# Fitting a nanobody to the helical surface of a DNA-binding protein

This site asks a binder to cover exposed hydrophobic side chains while accommodating the glutamines and charged residues among them, which are costly to strip of water without offering a new partner. The target is a DNA-binding protein from Pseudomonadota, and the binder is a 122-residue nanobody.

Target sequence: MPTLGEKIRTLRKRQGLTLDQLALQVSASKSSIWELENKEKARPSADRIDAIAQALGVTSAFLLDDTQAEPSRKVADEAFFRKYEQLDEPVKRQLQDILEVLDRKRD

Starting nanobody: QVQLVESGGGLVQAGGSLRLSCAASGRIFGIQLEAWFRRAPGKEREFVAAINWVGGYPYYTDSVKGRFTISRDHAKNTVSLQMNSLRPEDTAVYYCAAFGPSVSSGKQSLSWGQGTRVTVSA

The predicted pose of the binder on its target:
Amino acid sequence: MPTLGEKIRTLRKRQGLTLDQLALQVSASKSSIWELENKEKARPSADRIDAIAQALGVTSAFLLDDTQAEPSRKVADEAFFRKYEQLDEPVKRQLQDILEVLDRKRD
Amino acid sequence: QVQLVESGGGLVQAGGSLRLSCAASGRIFGIQLEAWFRRAPGKEREFVAAINWVGGYPYYTDSVKGRFTISRDHAKNTVSLQMNSLRPEDTAVYYCAAFGPSVSSGKQSLSWGQGTRVTVSA
């Protein structure tokens, strides 16, 4: 099963993010993110895990779950829905049809 | 802001196929979802298909299920829409869209391409 660091690295690369770009998004140093991805003794704070989960489009629960290697559709939809709820109304309206489809598939 | 450019549109007879592509450039990190919308003459823009950026999970409007396939190539930062068994009612300008943070504000927004025309003749 992949470690927390391996999941972060895989998802980061899948999204085309460099270490610098992820670090910037979560207000961390490049070396801090590198250590988290590559060292088994890394112990990030809950706030750091949540920030990384939001940046990578998953949940903290997924990142910390050592029984799941890949985010499920439910995890991916939950991460999207969390961001959607925080949107300004004009943007929400543009996404309404997509959200309706996601609501049907949340299970 | 991410910049999106569609390609692959054209004229095809009913029953035919086309493959649309959407190339993303600029700031592309943090994108949650990419989607295809379309606007037929005299109609409002409507959702066609979307793909979740992280898990690659596709979503389709009912009228295209089984005929259209959306896919993403992470290495090329492209999203494709394979359109099979095309019908005259699929005639529209097809737009690519990406949901993710704005470069200027950091707020989540929907960025749009300029569109590519698909015409399906009877």

All structures and binding effects here, however plausible, are computed rather than measured. Numbering runs sequentially along each chain and follows no antibody scheme. Each step is compared with the parent sequence, the best design up to that point, and every change is in the nanobody, whose binding loops are CDR1, CDR2 and CDR3.

## Step 1: Gly55 to Ala, Phe99 to Leu, Pro101 to Gln

Together these changes improve predicted binding. In CDR3, Gln101 hydrogen-bonds to target Gln25, where proline had no lasting contact. The smaller Leu99 stays against target Leu87 and Leu95 but leaves target Phe80 and Lys83, while Ala55 in CDR2 grazes target Pro71 and Ala76. The new hydrogen bond may help, though its effect is not isolated. All three changes carry forward.

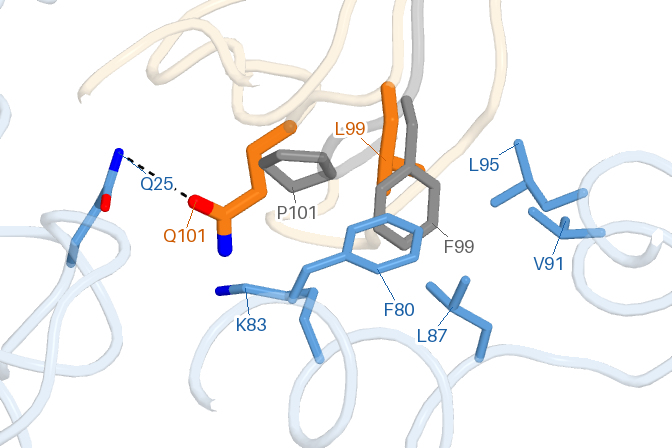
Phe99 to Leu and Pro101 to Gln, old side chains gray and new ones orange, with target Gln25, Phe80, Leu87 and Leu95 in blue. Here and below, any dashes link polar atoms that lie close in one sampled model; only those that persist from model to model count as bonds in the text.

## Step 2: Ile28 to Asp, Gly30 to Asn

This CDR1 pair is predicted to be beneficial. Glycine only brushed the surface, whereas Asn30 rests on target Leu17 and hydrogen-bonds to target Gln15, Gln25 and the backbone of target Ala55. An amide can both donate and accept hydrogen bonds, which plausibly suits this polar patch. Asp28 just reaches target Gln21. Both changes join the parent sequence.

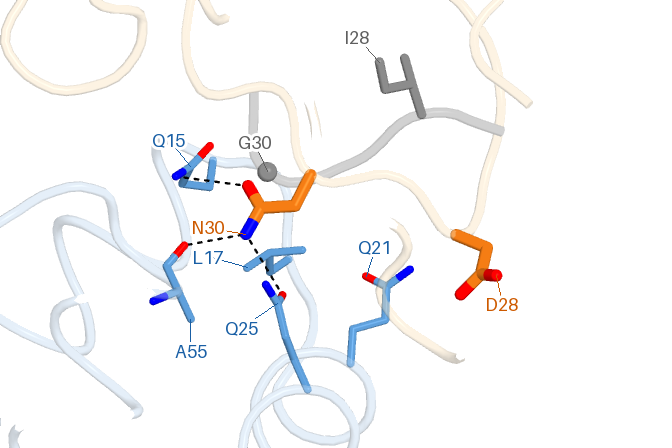
Gly30 to Asn and Ile28 to Asp beside target Gln15, Leu17, Gln21, Gln25 and Ala55.

## Step 3: Asn30 to Leu, Val103 to Tyr

Predicted binding is sharply reduced. Leu30 lies against target Gln15 and Leu17 but cannot make asparagine's hydrogen bonds. In CDR3, Tyr103 gains a hydrogen bond to target Gln21 and gives up target Leu24. The lost polar network is a likely cost, although the tyrosine may contribute.

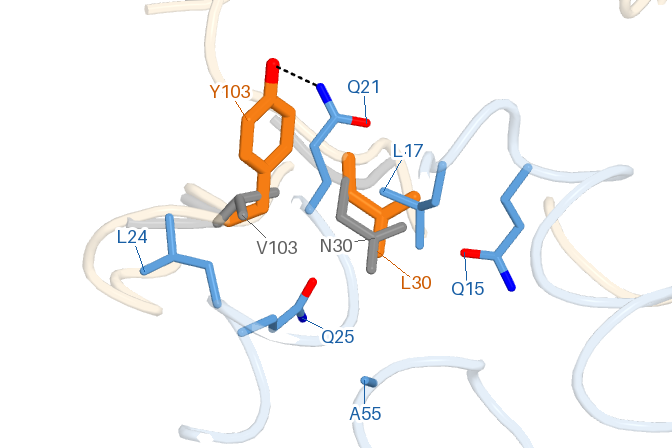
Asn30 to Leu and Val103 to Tyr near target Gln15, Leu17, Gln21, Leu24 and Gln25.

## Step 4: Leu33 to Phe, Tyr57 to Arg

The variant underperforms in silico. Phe33 in CDR1 keeps target Phe80 and adds target Ile98. In CDR2, Arg57 loses tyrosine's hydrogen bonds to the target backbone at Pro71 and Arg73, and touches only the latter residue. Exchanging those bonds for neighboring positive charges may outweigh the added packing.

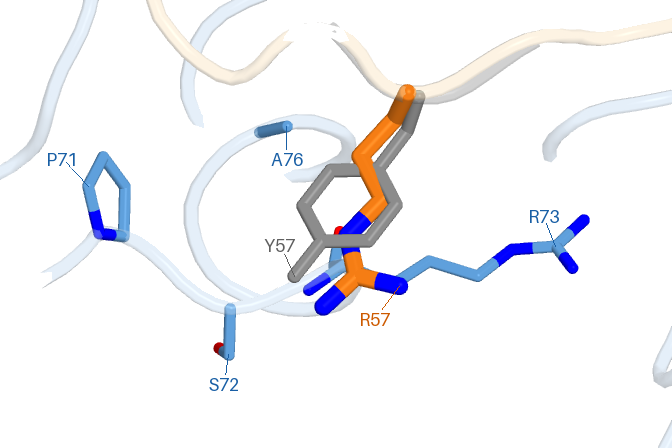
Tyr57 to Arg with target Pro71, Ser72, Arg73 and Ala76.

## Step 5: Asp28 to Lys, Tyr57 to Glu, Val103 to Tyr

This combination is predicted to be strongly damaging. Glu57 forms a salt bridge with target Arg73, but tyrosine's bonds to the target backbone vanish again. Lys28 finds no stable partner, and Tyr103 trades target Leu24 for Leu17. A complementary charge apparently cannot cover the combined losses.

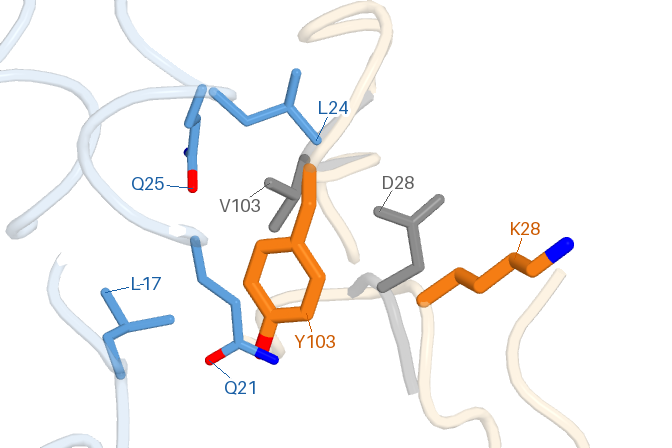
Val103 to Tyr and Asp28 to Lys alongside target Leu17, Gln21, Leu24 and Gln25.

## Step 6: Leu33 to His, Val54 to Met, Val103 to Tyr

Predicted binding is reduced. Met54 in CDR2 still covers target Leu11 and Gln15 but loses the hydrogen bond from its backbone to target Arg14. His33 adds target Lys83, and Tyr103 gains a main-chain bond with target Gln25 while again leaving target Leu24. The bulkier residues may shift how the loops sit.

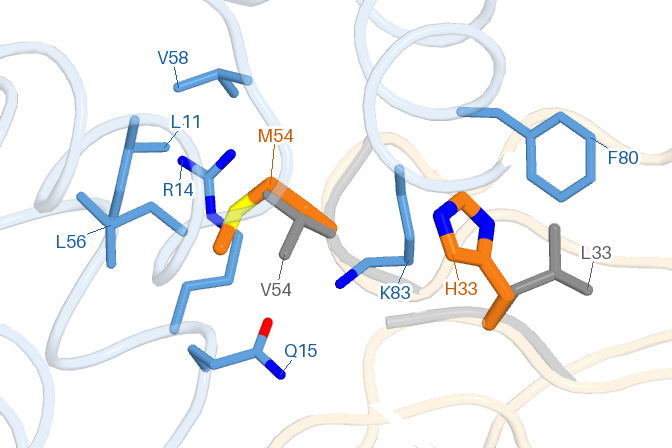
Val54 to Met and Leu33 to His with target Leu11, Arg14, Gln15, Phe80 and Lys83.

## Step 7: Ala55 to Gly, Pro58 to Thr, Ser102 to Asp

The design underperforms badly in silico, by more than the local contacts explain. Gly55 lets go of target Pro71, Thr58 keeps the backbone bond to target Arg73, and position 102 in CDR3 stays unengaged. Elsewhere, binder Val54 loses target Leu11 and Arg14. Adding glycine and removing proline might loosen CDR2.

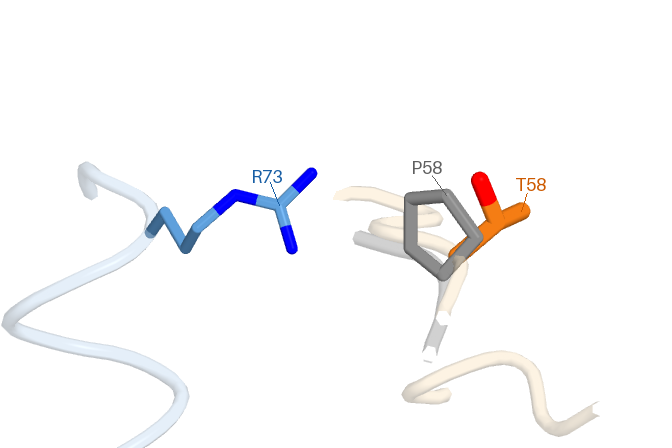
Pro58 to Thr next to target Arg73.

## Step 8: Asn52 to Gly, Leu110 to Ile

These changes are predicted to be deleterious, for no obvious local reason. Asn52 in CDR2 only skimmed target Ala76, and Ile110 in CDR3 meets target Val91, Gln94 and Leu95 just as leucine did. Binder Val54 loses its backbone bond to target Arg14, so the effect could be indirect.

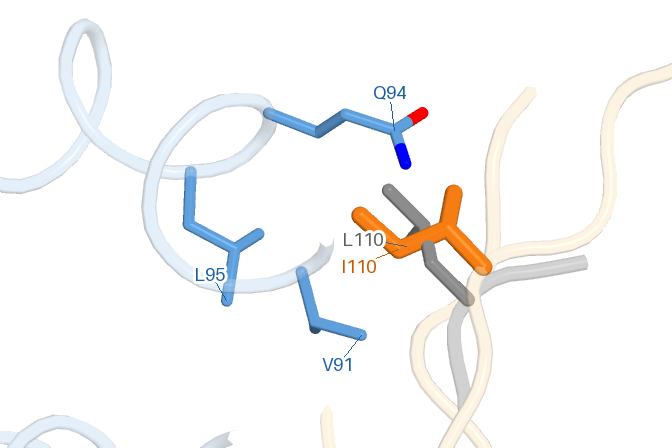
Leu110 to Ile against target Val91, Gln94 and Leu95.

## Step 9: Tyr59 to Phe, Gln108 to Leu, Leu110 to His

Here predicted binding is greatly reduced. Phe59 in CDR2 lacks the hydroxyl that bonded to target Asp77 and retains only target Leu102. In CDR3, Leu108 broadens its contact, while His110 hydrogen-bonds to target Gln94 but leaves target Leu95. Thinner hydrophobic packing at binder positions 59 and 110 is a plausible cause.

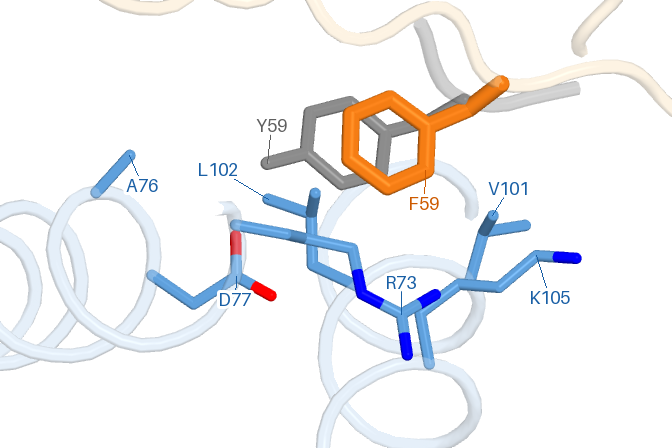
Tyr59 to Phe among target Asp77, Val101, Leu102 and Lys105.

## Step 10: Asn30 to Thr, Asn52 to Ser

The pair is predicted to be highly deleterious. Ser52 grazes target Ala76 much as asparagine did. Thr30 touches target Gln15 and Leu17 but makes none of the amide's hydrogen bonds, suggesting that polarity is insufficient here without the right reach and geometry. The parent sequence remains that of step 2.

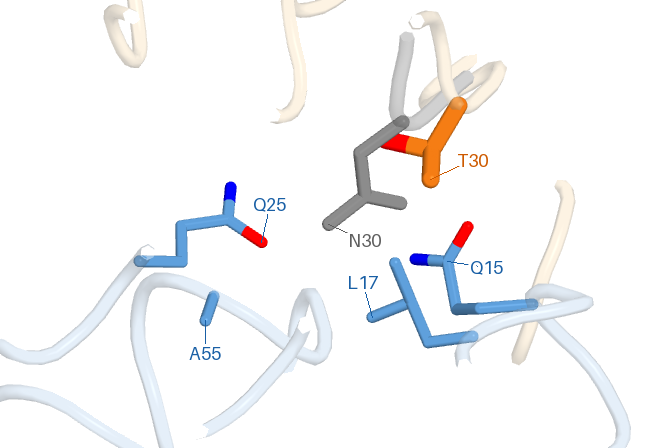
Asn30 to Thr with target Gln15, Leu17, Gln25 and Ala55.

## Step 11: Ser104 to Arg, Gly106 to Asn, Gln108 to Leu

This CDR3 variant outperforms the parent sequence in silico. Binder Arg104 settles on target Leu24, which serine scarcely reached. Asn106 hydrogen-bonds to both the side chain and backbone of target Gln25, where glycine offered nothing, and Leu108 extends from target Leu87 onto Lys83 and Gln86. These gains appear to outweigh the hydrogen bonds that binder Tyr57 and Pro58 lose with target Arg73. All three changes are kept.

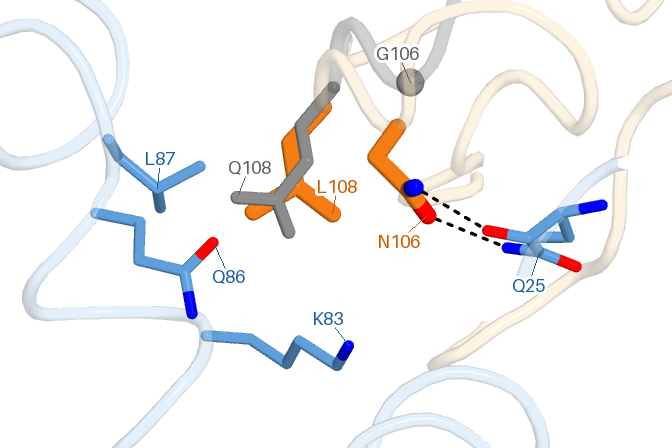
Gln108 to Leu and Gly106 to Asn beside target Gln25, Lys83, Gln86 and Leu87.

## Step 12: Asp28 to Gln, Val54 to Asp, Asn106 to Leu

Against the new parent sequence, predicted binding is much reduced. Gln28 drops the hydrogen bond that aspartate now makes to target Gln21, and Leu106 touches target Gln25 without bonding to it. Asp54 bonds to target Gln15 but abandons target Leu11 and Arg14, perhaps because a charge fits poorly in valine's partly hydrophobic niche.

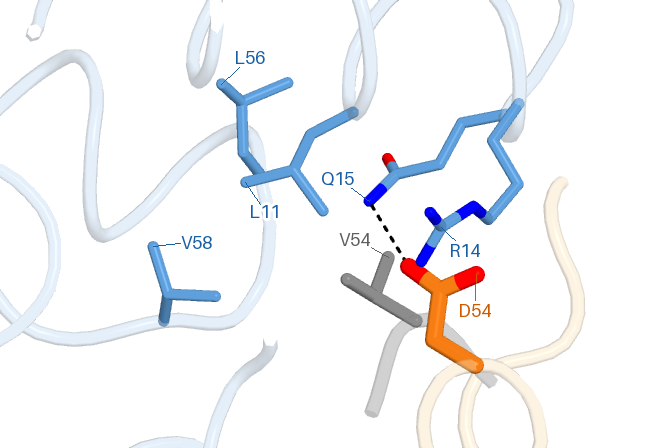
Val54 to Asp near target Leu11, Arg14 and Gln15.

## Step 13: Asp28 to Ile, Ala55 to Gly, Gln101 to Pro

Restoring these starting residues is predicted to be severely damaging. Ile28 loses the bond to target Gln21, Gly55 leaves target Pro71, and Pro101 cannot replace glutamine's hydrogen bond, now made to target Lys83. Binder Asn30 also loses contacts, so these residues may help position it.

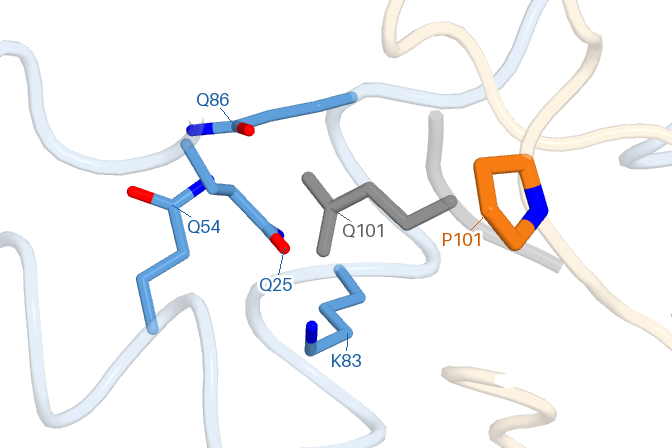
Gln101 to Pro with target Gln25, Gln54, Lys83 and Gln86.

## Step 14: Tyr59 to Leu, Val103 to Ile

Predicted binding is essentially unchanged. Leu59 forfeits the bond to target Asp77 but holds target Val101 and Leu102 and adds Lys105. Ile103 keeps valine's partners, including target Leu24, and reaches target Leu17. The tyrosine hydroxyl thus looks dispensable when packing survives. Neither change is adopted.

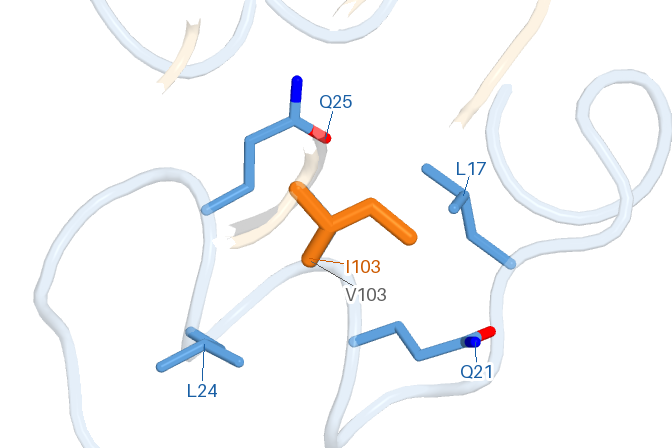
Val103 to Ile against target Leu17, Gln21, Leu24 and Gln25.

## Step 15: Asn30 to Val, Ile31 to Tyr, Leu33 to Phe

In silico, this CDR1 variant underperforms. Tyr31 preserves a backbone bond to target Gln15, and Phe33 again adds target Ile98. Val30 keeps asparagine's packing but not its hydrogen bonds to target Gln25 and Ala55, the likeliest cost given the results with leucine and threonine.

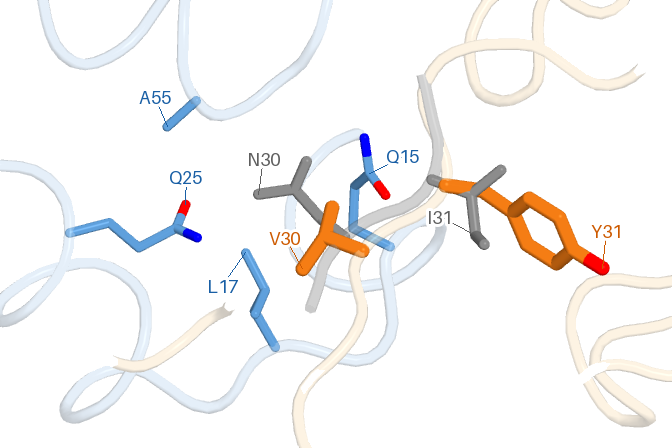
Asn30 to Val and Ile31 to Tyr beside target Gln15, Leu17, Gln25 and Ala55.

## Step 16: Tyr59 to Asn, Leu99 to Arg

The two changes are predicted to be strongly deleterious. The short Asn59 loses target Asp77 and Leu102, while Arg99 moves from target Leu95 to Phe80. Both bring polar groups to largely hydrophobic surfaces, which probably hurts, though their shares cannot be separated.

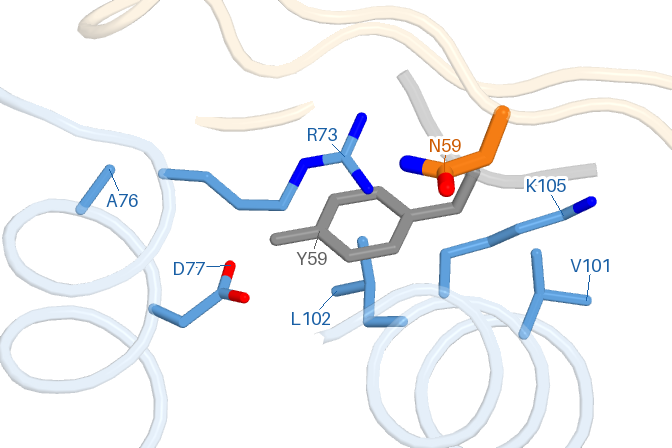
Tyr59 to Asn among target Asp77, Val101, Leu102 and Lys105.

## Step 17: Ala55 to Ile, Leu110 to Gly

This design underperforms by a wide margin in silico. Ile55 keeps target Pro71 and adds Ala76, but Gly110 has no side chain to cover target Val91, Gln94 and Leu95. That uncovered patch is the simplest explanation, although extra bulk in CDR2 may also matter.

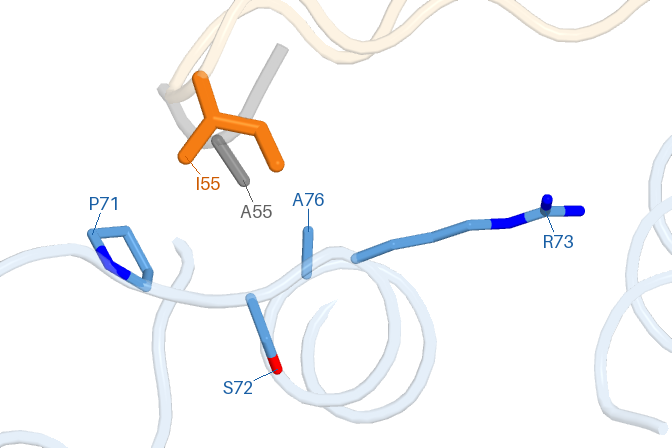
Ala55 to Ile with target Pro71, Ser72, Arg73 and Ala76.

## Step 18: Tyr57 to Leu, Arg104 to Asn

The pair is predicted to be neutral. Leu57 retains only target Arg73, and Asn104 hardly reaches target Leu24, but binder Pro58 recovers its backbone bond to target Arg73. Tyr57 already lacks its earlier hydrogen bonds in this parent sequence, which may make it easier to replace. Neither change carries forward.

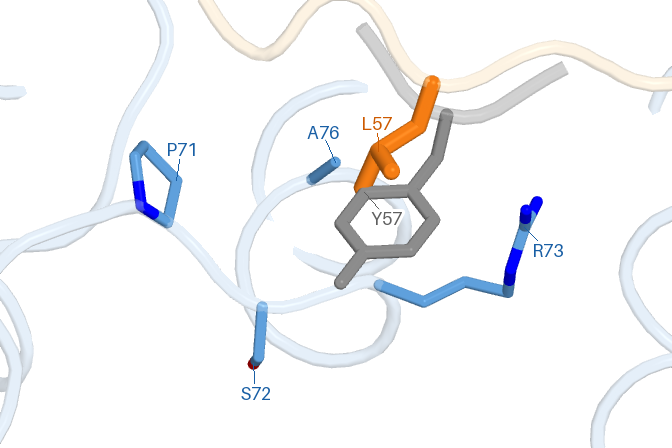
Tyr57 to Leu near target Pro71, Ser72, Arg73 and Ala76.

## The resulting design

The best design comes from step 11 and also carries the changes of steps 1 and 2. Its predicted binding is far better than that of the starting nanobody, and its interface is modelled with confidence.

Final sequence: QVQLVESGGGLVQAGGSLRLSCAASGRDFNIQLEAWFRRAPGKEREFVAAINWVAGYPYYTDSVKGRFTISRDHAKNTVSLQMNSLRPEDTAVYYCAALGQSVRSNKLSLSWGQGTRVTVSA

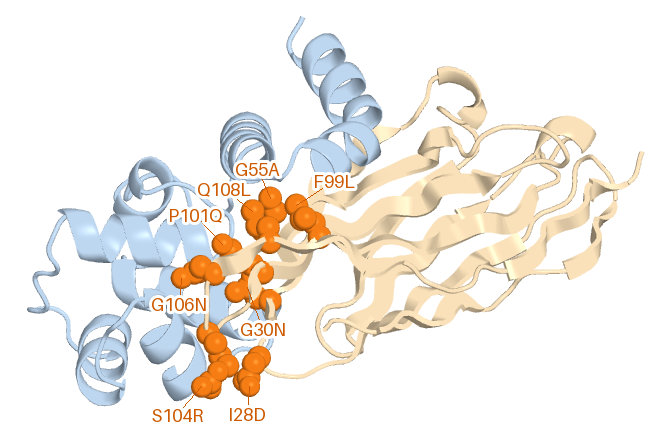
The whole final complex, target pale blue and nanobody pale orange, with side chains that differ from the start as orange spheres.

## What this target wants from a binder

Around target Gln15, Gln21 and Gln25, the predictions favor short hydrogen-bonding side chains: binder Asp28, Asn106 and most consistently Asn30. They also favor binder Gln101, which can bond to target Gln25 or Lys83.

Elsewhere they favor hydrophobic cover. Leucines at binder positions 99, 108 and 110 span the target from Lys83 to Leu95, while binder Val54 and Ala55 meet target Leu11 and Pro71. Binder position 59 accepts tyrosine or leucine against target Val101 and Leu102, and position 103 accepts valine or isoleucine against target Leu24.

The predictions disfavor binders that lose the amide at 30, place a charge at 54, 57 or 99, put tyrosine at 103, add glycine to CDR2 or replace Leu110. Because every step combines changes, each of these preferences remains an inference.